# Interface mutations in a minibinder against a DUF1330 protein

The target was a DUF1330 domain-containing protein from Pseudomonadota.

Target sequence: MTAYVIAHATIKDQDKLSEYGAIAGPSIKAAGGELVTAAKVSDVLAGSHDHGRCVIIRFEDAQSARDWYGSDAYQSALPIREQAMDAVFVIVEAPPK

Starting minibinder sequence: HLGDLSPKQRDAFETMARATVRLLREARAEAAAAGEPVSDEEFRRVLEELLEIAYTWARLMFD

This is the structural model for those sequences.
């Protein structure tokens, strides 16, 4: 079952964001993930939502997404990520079509 | 080179690109020391893929 990591982020530091990207990007590729998009929130149509950016990463399944997030490669970026952004990461599973 | 990167986006891309090259060179050296050398062709192929990710990140995450 295809899975996605969805990160809702507020950017705090552009330089740290670059440092983070240099580690996170290769870690995603190494785990078999694909950056689908990183988009700006243009409108909140209903409810409330405080983050201005949305990143979507596709994985073969939820286990692959968990393995990526817990990988040494990605985990090494967490101190930089904490300086770069405030974020909520979730894994969602898409039913087969 | 089709993306019109803003000055901030270009700076972000260049920063990520330099870090990416350094990390990949270090990984290549470690692989060679472990008896698993990486060819120039494979190195370039992987680098191109990683730079595409950095370009996308710069375009989408920076003003």
């Amino acid at each position: 079952m295809t899975a996605y990591v969805i990160a809702h982020a507020t950017i705090k530091d552009q330089d740290k964001l670059s440092e983070y990207g240099a580690i996170a990007g290769p870690s995603i590729k190494a785990a078999g993930g694909e950056l689908v998009t990183a988009a700006k929130v243009s409108d909140v149509l209903a409810g409330s939502h405080d983050h201005g950016r949305c990143v979507i990463i596709r994985f073969e399944d939820a286990q692959s997404a968990r393995d990526w997030y817990g990988s040494d490669a990605y985990q090494s970026a967490l101190p930089i990520r904490e300086q770069a952004m405030d974020a909520v990461f979730v894994i969602v599973e898409a039913p087969p079509k | 080179h089709l993306g019109d990167l803003s000055p901030k986006q270009r700076d972000a891309f260049e920063t990520m690109a330099r870090a990416t090259v350094r990390l990949l060179r270090e990984a290549r050296a470690e692989a060679a020391a472990a008896g698993e050398p990486v060819s120039d062709e494979e190195f370039r192929r992987v680098l191109e893929e990683l730079l595409e990710i950095a370009y996308t990140w710069a375009r989408l995450m920076f003003d």

All structures and effects on binding came from a structure prediction model, and are presumably reasonable estimates rather than measurements.

## The two binder helices and their target contacts

Round 1 combined A to T at position 12, L to I at position 50 and D to E at position 63. In the binder's first helix, A12 had grazed target S18; in the second, L50 had rested against target P26 and K29; and the terminal D63 had formed salt bridges with target K40 and R53. Together, the mutations were predicted to impair binding. The variant could not be placed reliably on the target, and no single mutation could be blamed. The starting design remained the template, the best design so far and the basis for the next round.

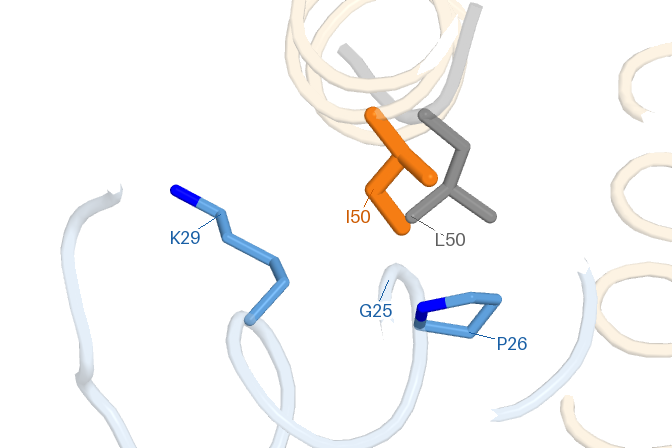
L to I at position 50 near target G25, P26 and K29, with the old side chain in gray, the new one in orange and target residues in blue. Throughout, dashed lines are the polar contacts of just the one model drawn; the discussion ignores those that don't recur across predictions.

Round 2 changed T to I at position 15, where the threonine of the first helix had touched target S18. Predicted binding was essentially unchanged, and the mutation was not kept. Isoleucine met the same serine and found no further partner for its larger nonpolar surface.

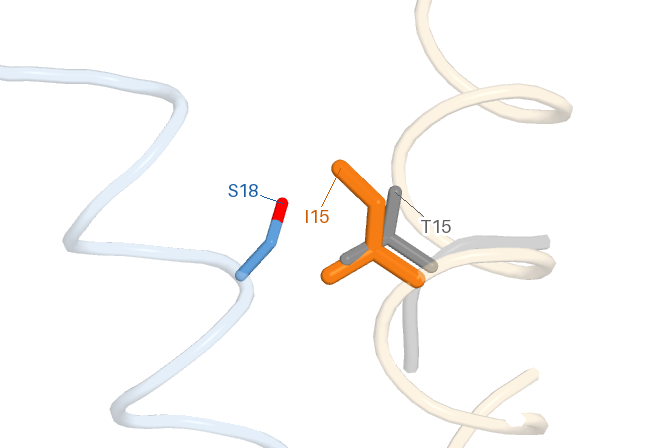
T to I at position 15, beside target S18.

Round 3 made the neighboring mutation, M to A at position 16. Methionine had lain across target S18, G21 and A22. The variant was expected to bind about as well as the template. Alanine reached only S18, but binder A12 gained a backbone hydrogen bond to that serine and binder L23 met target I23. Such adjustments may have offset the loss of the long side chain.

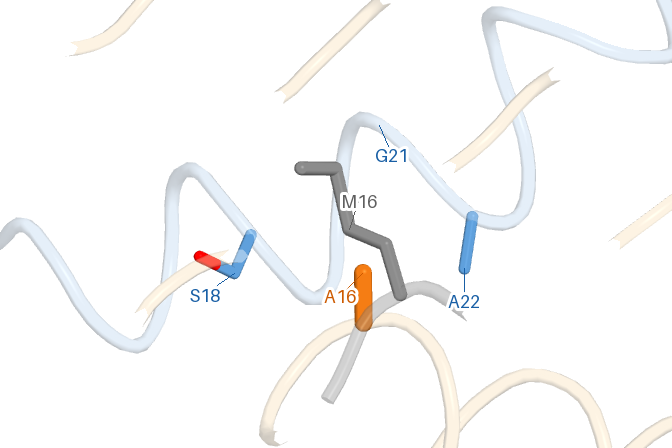
M to A at position 16, with target S18, G21 and A22.

In round 4, E to Y at position 49 replaced a second-helix glutamate that had formed a salt bridge with target K29. This was expected neither to help nor to hurt. Tyrosine only brushed the lysine, and contacts shifted along the helix, suggesting that the charge pair was dispensable.

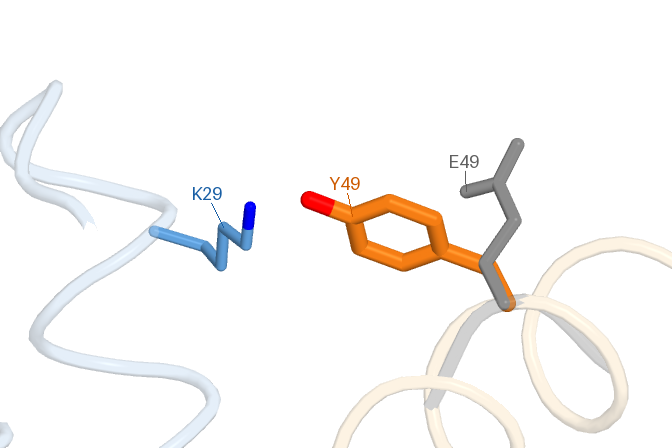
E to Y at position 49 beside target K29, with the old binder superimposed on the new pose.

Round 5 introduced I to L at position 53, where the second helix had pressed against target G25. No appreciable change in binding was predicted. Leucine still covered the glycine and also reached target L35, apparently an even exchange between nonpolar residues of equal size.

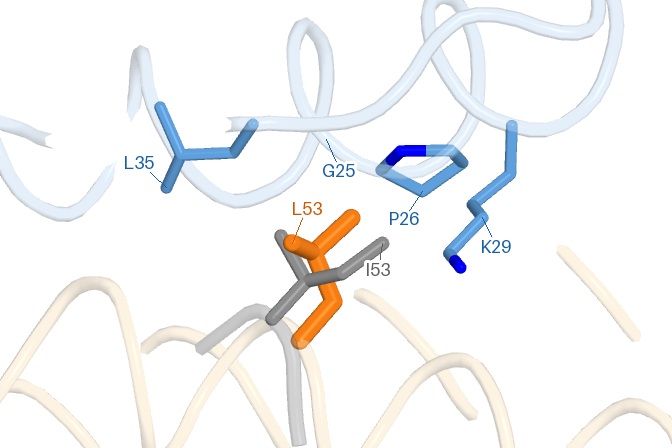
I to L at position 53, with target G25, P26, K29 and L35.

Round 6 combined L to M at position 50, L to F at position 60 and D to Q at position 63. L50 had touched target P26 and K29, L60 had touched target T37 and A38, and D63 had paired with target K40 and R53. The set was predicted to leave binding much as it was. Methionine kept the same partners, phenylalanine lay against target A38, A39 and R53, and glutamine traded the salt bridges for contact with K40 and a backbone hydrogen bond to R53. The individual effects could have been small or could have cancelled.

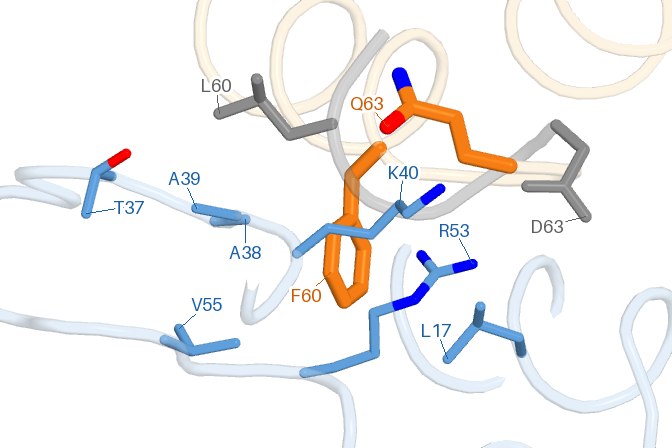
L to F at position 60 and D to Q at position 63, near target T37, A38, A39, K40 and R53.

Round 7 changed I to Y at position 53, again replacing the isoleucine over target G25. The result was expected to be neither a stronger nor a weaker binder. Tyrosine retained G25, extended to target I28 and L35, and formed a hydrogen bond to the backbone of target G33. These added contacts brought no evident advantage, and the starting design was still the template.

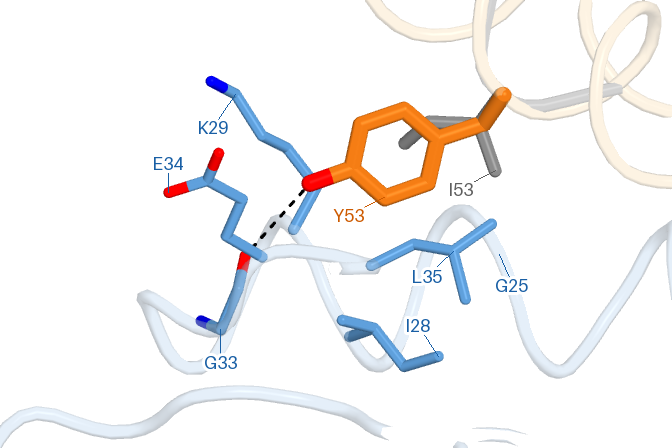
I to Y at position 53, with target G25, I28, G33 and L35.

## The binder's C terminus and the target surface from D15 to A22

Round 8 changed D to N at position 63, removing the charge that had paired with target K40 and R53. The mutation was predicted to improve binding and entered the template. Asparagine made backbone hydrogen bonds with both residues and a further hydrogen bond to R53, while binder L60 moved from target A38 toward L35. A neutral amide costs less to strip of water than a carboxylate, which may explain why it suited even this basic patch.

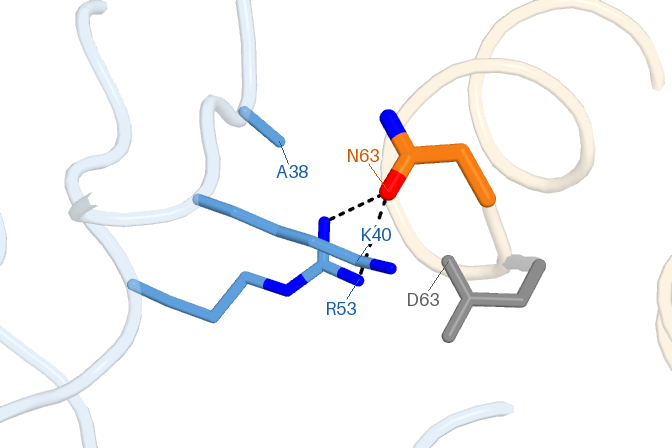
D to N at position 63 near target A38, K40 and R53, with the old binder superimposed on the new pose.

Round 9 repeated T to I at position 15, now with N63 in place. As before, the threonine had contacted target S18. This variant was expected to be a stronger binder and became the template. Isoleucine now lay against target D15 as well as S18. The broader contact, absent in round 2, probably contributed, and the comparison suggested that a mutation's value depended on the rest of the binder.

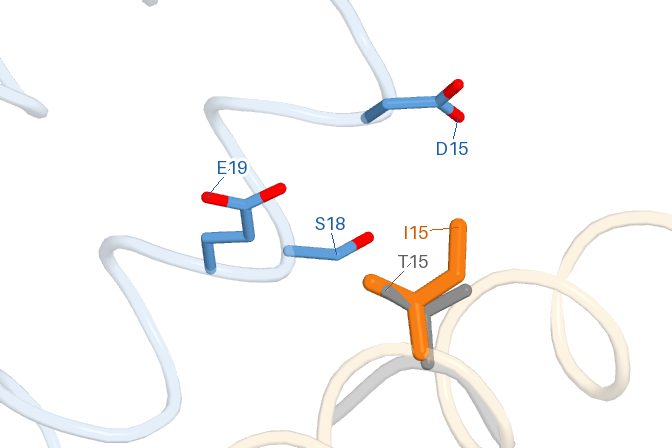
T to I at position 15, with target D15, S18 and E19.

In round 10, A to N at position 54 altered a second-helix residue that had no consistent target partner. The change was expected to help, and it was carried forward. Asparagine made only glancing contact with target A22, too little to explain the gain.

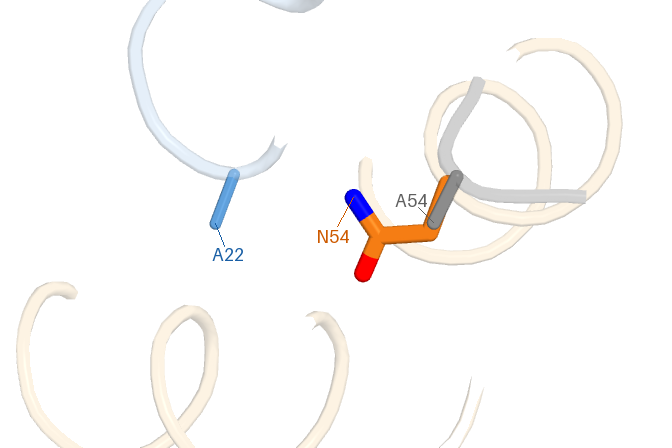
A to N at position 54, beside target A22.

Round 11 changed N to Q at position 54, lengthening the amide that had skimmed target A22. A much weaker binder was predicted, and N54 was retained. No reliable model of the complex emerged. The extra methylene may have been hard to accommodate so near the target helix, although no contacts were available to confirm this.

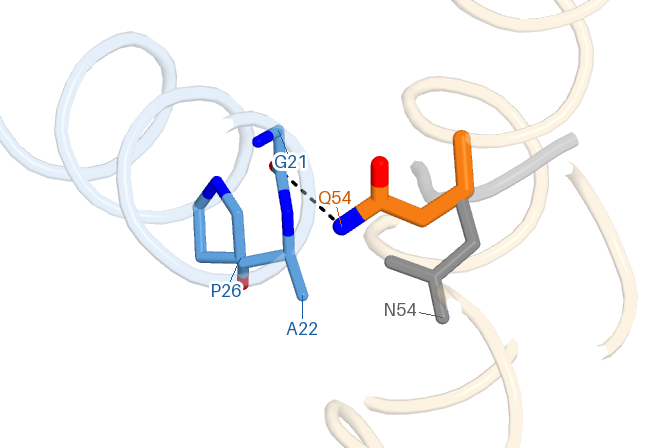
N to Q at position 54, with target G21, A22 and P26.

## Side chains along the target helix

Round 12 introduced I to M at position 53. In the current template, this isoleucine sat against target G25, P26 and K29. The mutation was expected to hurt and was set aside. Methionine touched the same residues, and binder E49 even gained a salt bridge with K29, so the contacts did not account for the loss. One possibility was the cost of ordering a more flexible side chain.

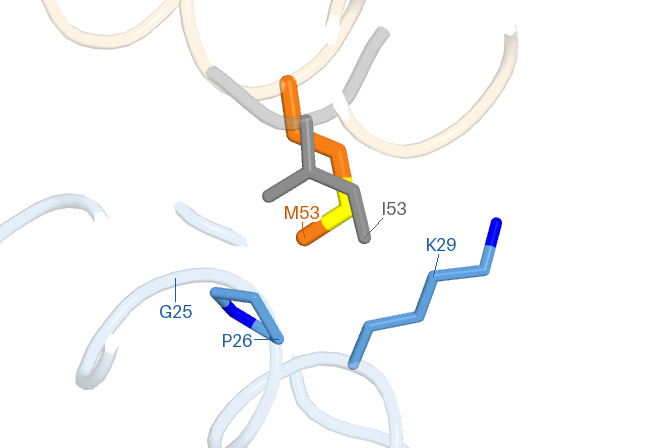
I to M at position 53, with target G25, P26 and K29.

Round 13 combined N to I at position 54, W to A at position 57 and N to E at position 63. N54 had grazed target A22, W57 had spanned target Y20, G21, A24, G25 and L35, and N63 had formed a hydrogen bond to target R53. The combination was predicted to impair binding severely and was dropped. Its position on the target was uncertain. Losing the broad indole ring, well suited to a surface of glycine and alanine, was a plausible cause, but could not be separated from the other mutations.

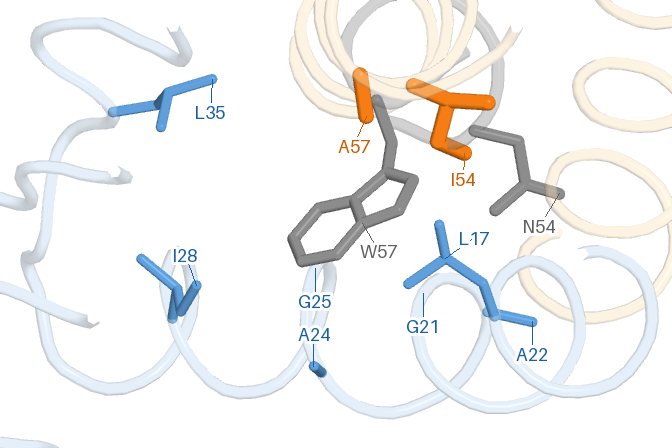
W to A at position 57 and N to I at position 54, near target G21, A22, A24, G25 and L35.

Round 14 changed I to S at position 53, the residue covering target G25, P26 and K29. Compared with the template, this was expected to be a far weaker binder. Serine scarcely reached G25 and P26 and lost K29. Since leucine and tyrosine had been tolerated in the starting design, serine was probably too small and polar to cover this patch.

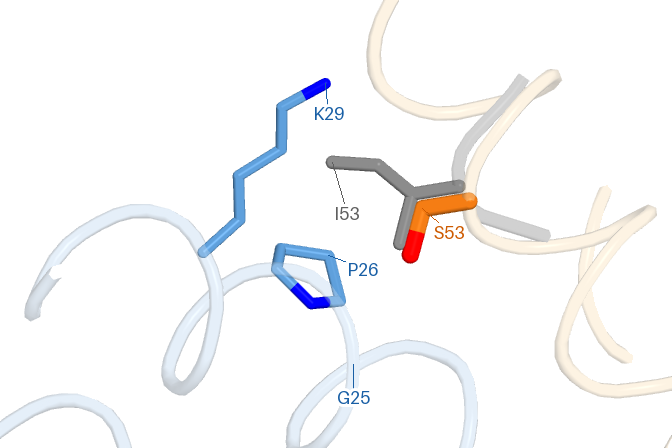
I to S at position 53, with target G25, P26 and K29.

In round 15, I to S at position 15 replaced the isoleucine lying against target D15 and S18. This was predicted to impair binding, so I15 stayed. Serine kept only a faint contact with S18. Together with the threonine comparisons, this suggested that nonpolar bulk served better than a hydroxyl group once it could reach D15.

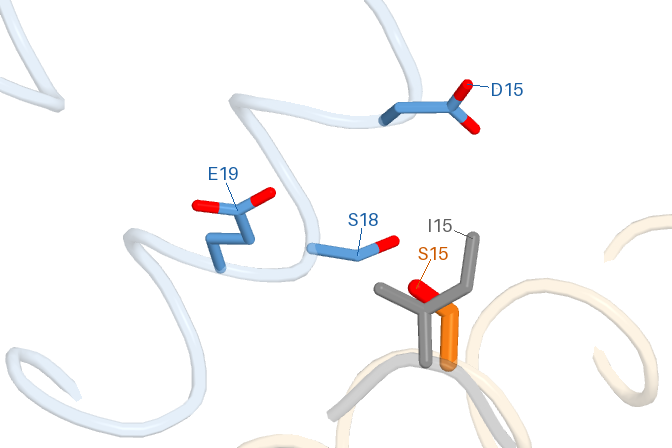
I to S at position 15, with target D15, S18 and E19.

Round 16 made the mutation I to R at position 53, where isoleucine had again contacted target G25, P26 and K29. It was expected to hurt greatly, and the template was unchanged. Arginine lost G25 and P26 and lay against the positively charged K29. Charge repulsion probably compounded the loss of nonpolar contact.

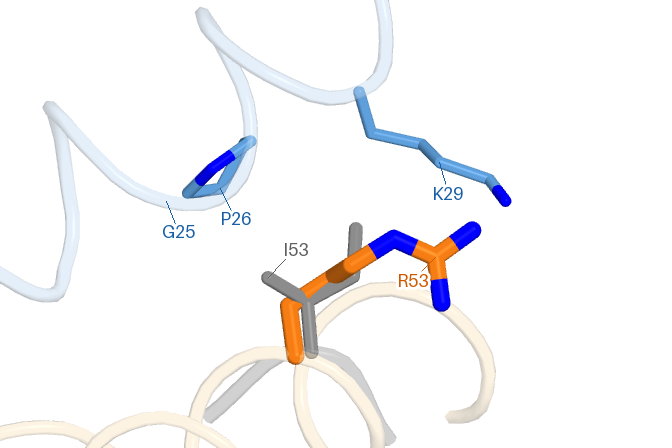
I to R at position 53, with target G25, P26 and K29.

## The face of the first binder helix

Round 17 changed L to G at position 23, where the binder's leucine had made a hydrophobic contact with target I23. The variant was expected to be a much weaker binder and was not kept. Glycine had no lasting contact with the target. Because it also favors helices poorly, it may have loosened the first helix as well as uncovering the target's isoleucine.

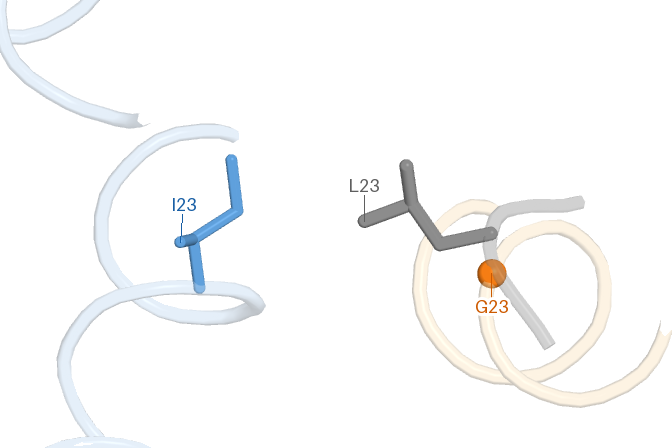
L to G at binder position 23, beside target I23.

Round 18 combined D to R at position 11, M to A at position 16 and N to Q at position 63. D11 had lacked a regular partner, M16 had covered target S18, G21 and A22, and N63 had formed a hydrogen bond to target R53. The set was predicted to improve binding and was adopted. R11 formed a salt bridge with target D15, and binder A12 and A16 made backbone hydrogen bonds with target S18. Q63 only brushed target A38 and K40, while binder M61 gained a backbone hydrogen bond to target R53. Complementary charge and a closer approach to S18 were plausible reasons, but no mutation could be credited alone; M to A at position 16 had been neutral by itself in the starting design.

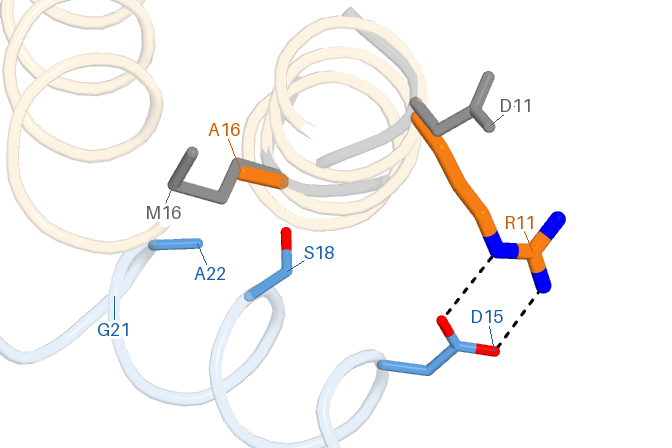
M to A at position 16 and D to R at position 11, with target D15, S18, G21 and A22.

## The interface as a whole

The best design was that of round 18, which differed from the start in carrying R11, I15, A16, N54 and Q63. It was expected to be a far stronger binder than the starting design, and its interface was modelled with confidence.

Its sequence was: HLGDLSPKQRRAFEIAARATVRLLREARAEAAAAGEPVSDEEFRRVLEELLEINYTWARLMFQ

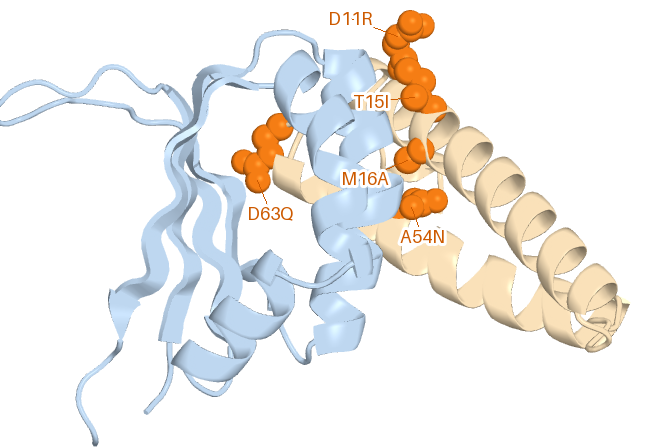
The whole complex, with the target in pale blue, the binder in pale orange and side chains that differ from the start as orange spheres.

The predictions favored a nonpolar face on the binder's second helix. W57 covered the target helix around G21 and G25, and I53 covered target G25, P26 and K29, with binder L50 alongside at P26. Farther along, L60 met target L35, M61 reached target L17, L35, A38 and V55, and F62 lay against target Q14, L17 and S18. Of these binder positions only 53 was varied alone, so the case for the others rested mainly on their modelled contacts.

On the first helix, the predictions favored leucine at position 23 and isoleucine at position 15. They also favored arginine at position 11, opposite target D15, as part of a set with alanine at 16 and glutamine at 63. Asparagine was preferred at position 54, and a neutral amide was preferred to aspartate at position 63 despite the nearby basic residues. The substitutions to avoid, by these predictions, were serine, arginine and, less severely, methionine at position 53, along with serine at 15, glycine at 23 and glutamine at 54.